Scientist: The target is a MarR family winged helix-turn-helix transcriptional regulator from Pseudomonadota: MGEFDVLAALRRKGPPYQLSPNQLQSMVLISSGALTNRINRLEEAALVTRSPDPEDRRGVIVTLTDKGLAVIEDAVVHHLAAEAELIETLDAEERAQLAGLLKKLLQAHED

The starting minibinder is: SIDEIILRIYIVYLAVEFLLSGDISPESEDKYLQKVAIVRRAIAEGLSLRTVRERFEKIDDLLDDD

The two are predicted to dock like this:
């Protein structure tokens, strides 16, 4: 599950699917040490690669591979199906009413 | 915890809004799933909805890069 947040962030960025580790950390909620370990595991699995950052001589750029893109796209299908199944018992009007009520509850708690 | 309950409600809200949008483009799907992944991480880390929404704002700034 945690590996998917890095892959998702890279895919969300768009082609060529590149982010620095600092940018990745801004997009995920994990410590820098945990992020480094996760990138290492993803590279070992050939889901990402590291290359020198052209804008920071001491830095690296993390790039999603074709295999990594396929993995995250497959995970997207499974996640979408689960949430859609949860809500499928409601029609469009009921979903709109539910969204309004949920938004109201969430806003009251944010303040 | 109350924070966890609120974040689980937020996941349902995100799903309902995504389905209501009718926008099934890859861009819309990626945005929805990234948000869900972040909320699930926040539940695991015991974080609040405020922290999650602040992170979404930072991500939007990063992706709308000048």
């Amino acid at each position: 599950m945690g590996e998917f947040d890095v892959l998702a962030a890279l895919r969300r960025k768009g082609p060529p699917y590149q982010l620095s580790p600092n940018q990745l950390q801004s997009m995920v909620l994990i410590s820098s040490g945990a992020l480094t370990n996760r990138i290492n595991r993803l590279e070992e699995a050939a889901l990402v690669t590291r290359s020198p950052d052209p804008e920071d001589r001491r830095g690296v750029i993390v790039t999603l591979t074709d295999k990594g893109l396929a993995v995250i796209e497959d995970a997207v299908v499974h996640h979408l199906a689960a949430e859609a199944e949860l809500i499928e018992t409601l029609d469009a009007e009921e979903r709109a009413q539910l969204a309004g009520l949920l938004k109201k509850l969430l806003q009251a708690h944010e303040d | 915890s109350i924070d966890e309950i609120i974040l689980r409600i937020y996941i349902v809200y995100l799903a309902v809004e995504f389905l209501l949008s009718g926008d099934i483009s890859p861009e819309s799907e990626d945005k929805y799933l990234q948000k869900v992944a972040i909320v699930r991480r926040a539940i695991a880390e015991g974080l609040s909805l405020r922290t999650v929404r602040e992170r979404f704002e930072k991500i939007d700034d990063l992706l709308d890069d000048d």

All structures and effects on binding here are computed, not measured.

For Y10F with L49F, indicate the direction of any predicted change in binding.

Colleague: Predicted binding deteriorates sharply. Both original residues rest on target L106, and L49 also meets target E110. The variant has no reliable placement, so neither the lost hydroxyl nor the added bulk can be singled out.

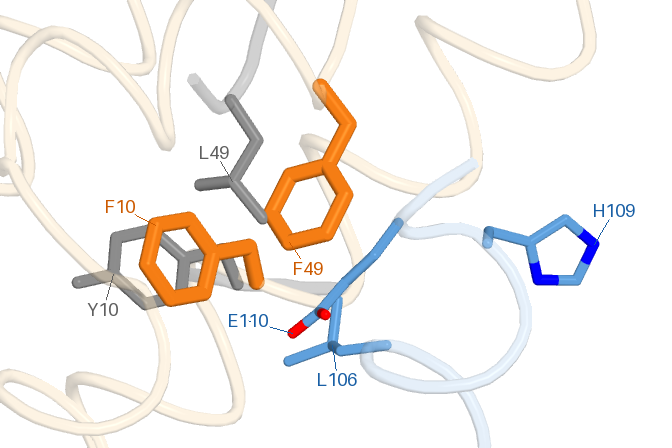
Y10F and L49F beside target L106, H109 and E110, with old side chains gray, new ones orange and target residues blue. Only one of the repeated predictions is pictured each time, with dashes for its possible hydrogen bonds; only those that persist from model to model count as bonds in the text.

Scientist: Which way does modelled affinity move with L47A?

Colleague: Downward. This loop leucine only grazes target L29, which hardly explains why the variant cannot be placed confidently. It may support the binder's own fold.

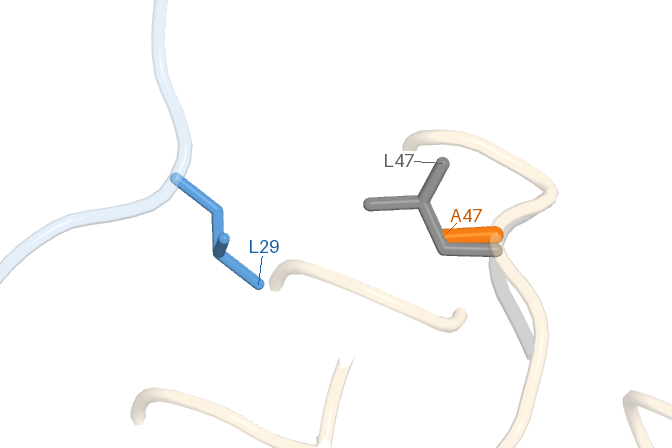
L47A, overlaid on the baseline, near target L29.

Scientist: Tell me if K31R with I38V compromises predicted binding.

Colleague: Yes, it does. In helix 2, position 31 keeps a positive charge against target R12, and the smaller valine still touches target L29. Hydrogen bonds to the target backbone shift, but no clear cause emerges.

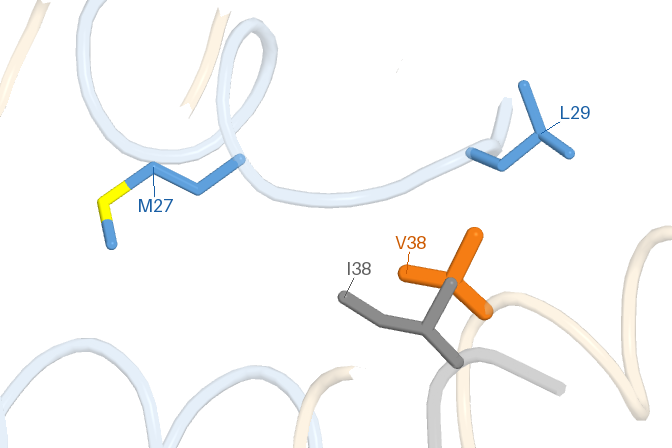
I38V beside target M27 and L29.

Scientist: What is the expected effect of L19I?

Colleague: Essentially none. Both residues cover target A84 and I87 from helix 1, consistent with their equal size and similar hydrophobicity.

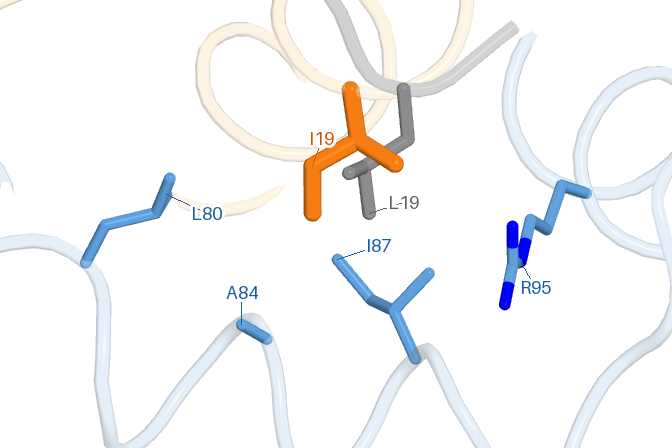
L19I among target L80, A84, I87 and R95.

Scientist: Where does computed affinity go with Y10Q and I59V?

Colleague: Down. In the baseline, Y10 lies against target L106 and I59 against target M27. Both changes remove nonpolar surface, which could loosen the fit, but the new design's placement is too uncertain to tell.

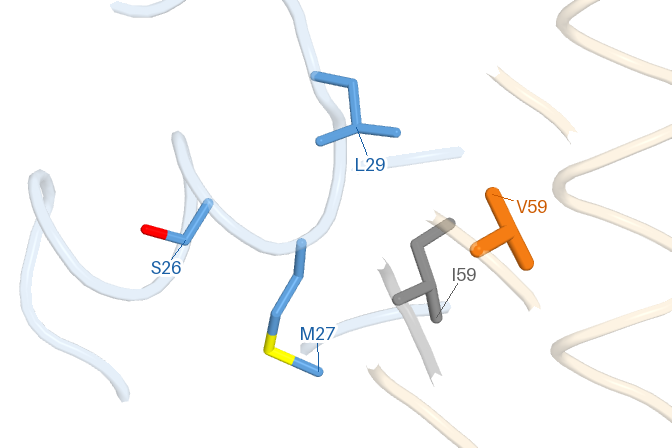
I59V near target S26, M27 and L29.

Scientist: Does I6P compromise predicted binding?

Colleague: No, it stays intact. Proline keeps isoleucine's contact with target H109. It usually disrupts helices, but may be tolerated this near the start of helix 1.

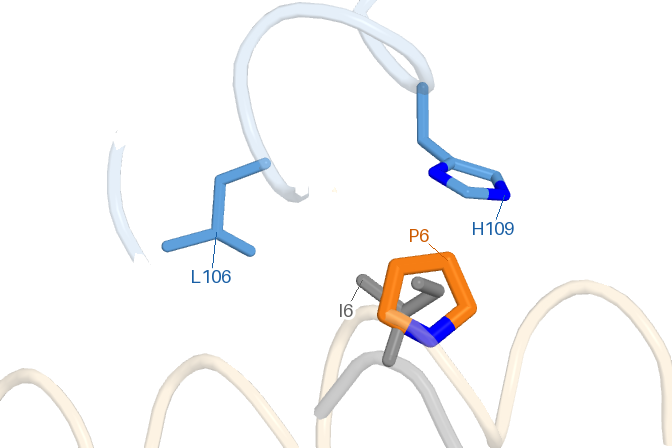
I6P beside target L106 and H109.

Scientist: How does modelled binding respond to E29Q with R41Q?

Colleague: It barely moves. Binder Q29 settles against target V76, which glutamate only brushed. Q41 still meets target L29 and I30, losing both a salt bridge to target D5 and a repulsion from target R38, effects that may cancel.

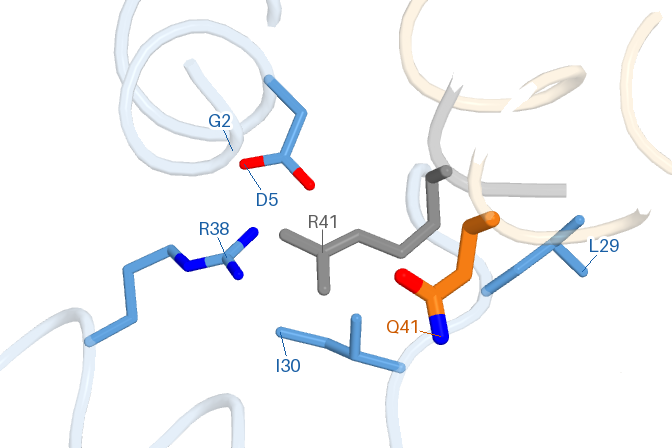
R41Q among target D5, L29, I30 and R38.

Scientist: Which direction does predicted affinity take with Y32F?

Colleague: Steeply downward. In helix 2, Y32 lies on target L80 and E83. Only its hydroxyl is removed, suggesting that group matters beside the acidic E83, though the variant gives no trustworthy structure to check.

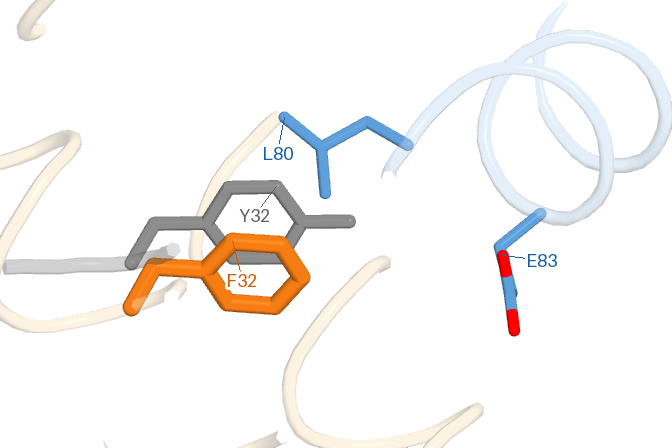
Y32F beside target L80 and E83.

Scientist: Tell me if A15F with E29Q compromises expected binding.

Colleague: It doesn't; it strengthens it, making this the baseline. In helix 1, F15 reaches beyond alanine's contact with target E83 to I87, while Q29 rests on target V76 and L80. Extra hydrophobic coverage plausibly helps, since E29Q brought no net gain with R41Q, but neither change appears alone.

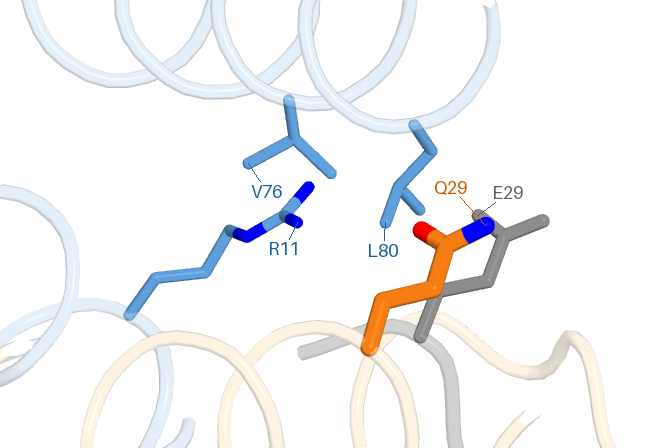
E29Q near target R11, V76 and L80.

Scientist: For L19F, what is the predicted change?

Colleague: Binding improves, and this becomes the baseline. Leucine now touches only target I87, whereas phenylalanine spans E83, A84 and I87. The broad ring seems to fill space that leucine and isoleucine leave open.

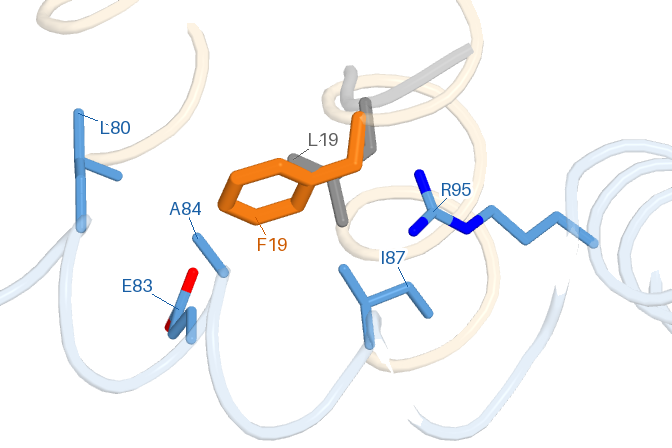
L19F among target L80, E83, A84, I87 and R95.

Scientist: Which way does computed affinity move with I2D and Q29D?

Colleague: Far downward. Near the binder's N-terminus, D2 gives up isoleucine's contact with target H109. The short D29 keeps target L80 but loses V76. Charge probably suits that nonpolar patch poorly, though either change could be responsible.

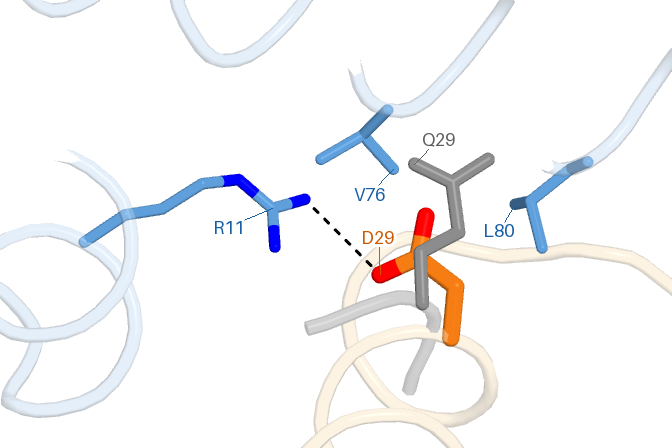
Q29D near target R11, V76 and L80.

Scientist: Is modelled binding compromised by R55K?

Colleague: No, it holds level. From helix 3, arginine hydrogen-bonds to the backbone of target S26. Lysine adds those of Q25 and V28, plus some packing, without evident benefit. Either positive side chain appears to suit these backbone carbonyls.

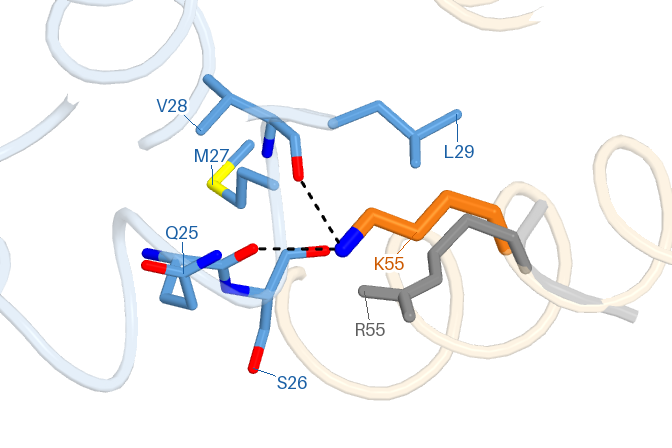
R55K along target Q25, S26, M27, V28 and L29.

Scientist: Indicate the predicted effect of V16L with L62D.

Colleague: Binding deteriorates greatly. L16 adds target I87 to valine's contacts with R95, L98 and A99, but the binder's F19 loses I87 and its F15 loses target L86, perhaps through crowding. In helix 3, D62 abandons leucine's contact with target Q23. Either change could do the damage.

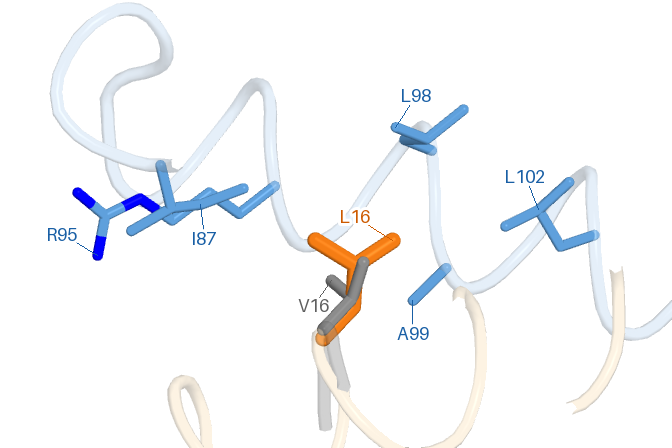
V16L among target I87, R95, L98, A99 and L102.

Scientist: Where does expected affinity go with I24N?

Colleague: Nowhere; it stays put. Neither residue at this loop position makes a lasting contact with the target.

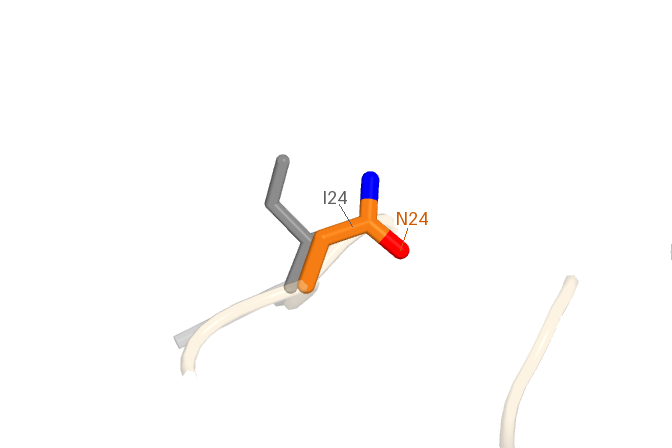
I24N, with no target residue close enough to show.

Scientist: Do D3N and R41W compromise predicted binding?

Colleague: No, it is about the same. Position 3 skims target H109 either way. W41 keeps target L29 but loses I30, so this large ring finds no new partner.

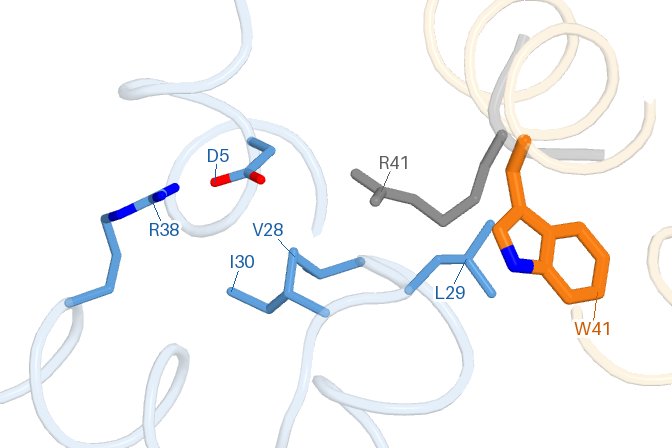
R41W near target D5, L29, I30 and R38.

Scientist: What happens to computed binding with L20A and L62V?

Colleague: It improves, and both changes join the baseline. Position 20 trades target A96 for R95. V62 keeps target Q23, adds M27 and makes a backbone hydrogen bond with target K13. Smaller side chains may let the helices seat better, but their contributions cannot be separated.

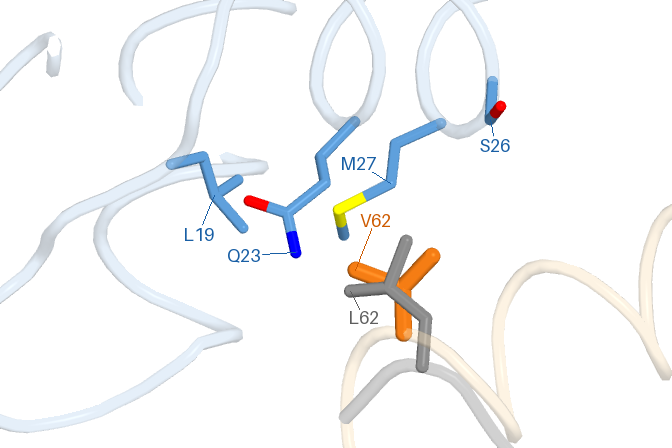
L62V near target L19, Q23, S26 and M27.

Scientist: Which design is best overall?

Colleague: That one, carrying A15F, L19F, L20A, E29Q and L62V. Its interface is confidently modelled, and it is predicted to bind far better than the start: SIDEIILRIYIVYLFVEFFASGDISPESQDKYLQKVAIVRRAIAEGLSLRTVRERFEKIDDVLDDD

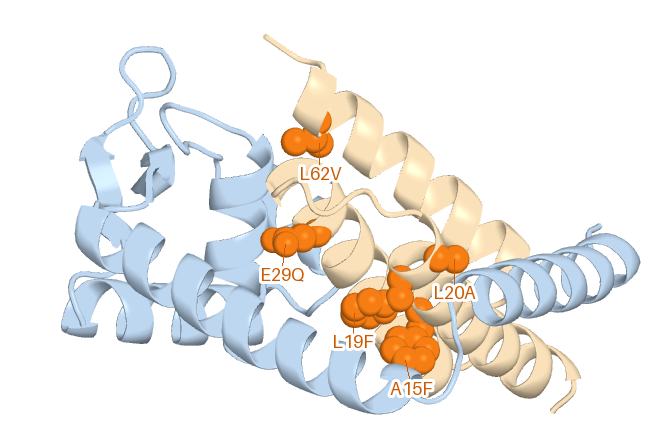
The final complex, target pale blue and binder pale orange, with changed side chains as orange spheres.

Scientist: What does this target want from a binder?

Colleague: The predictions favor broad hydrophobic coverage from helix 1: phenylalanines at 15 and 19 around target E83 and I87, V16 against target L98 and A99, and Y10 and Y13 on target L106.

In helix 2, they favor tyrosine at 32, which hydrogen-bonds to target E83 in the final model, and neutral Q29 over target V76 and L80. The binder's D30 and Q34 supply polar partners for target R11 and R12. In helix 3, nonpolar I59, V62 and L63 surround target M27, while arginine or lysine at 55 engages the nearby backbone. Small residues at 20 and 62 are favored as a pair.

Positions 6, 24 and 41 tolerate the substitutions tried. Avoid removing Y32's hydroxyl or shortening L47. On the weaker evidence of paired changes, also avoid replacing Y10, trimming I38 or I59, and putting aspartate at 2, 29 or 62.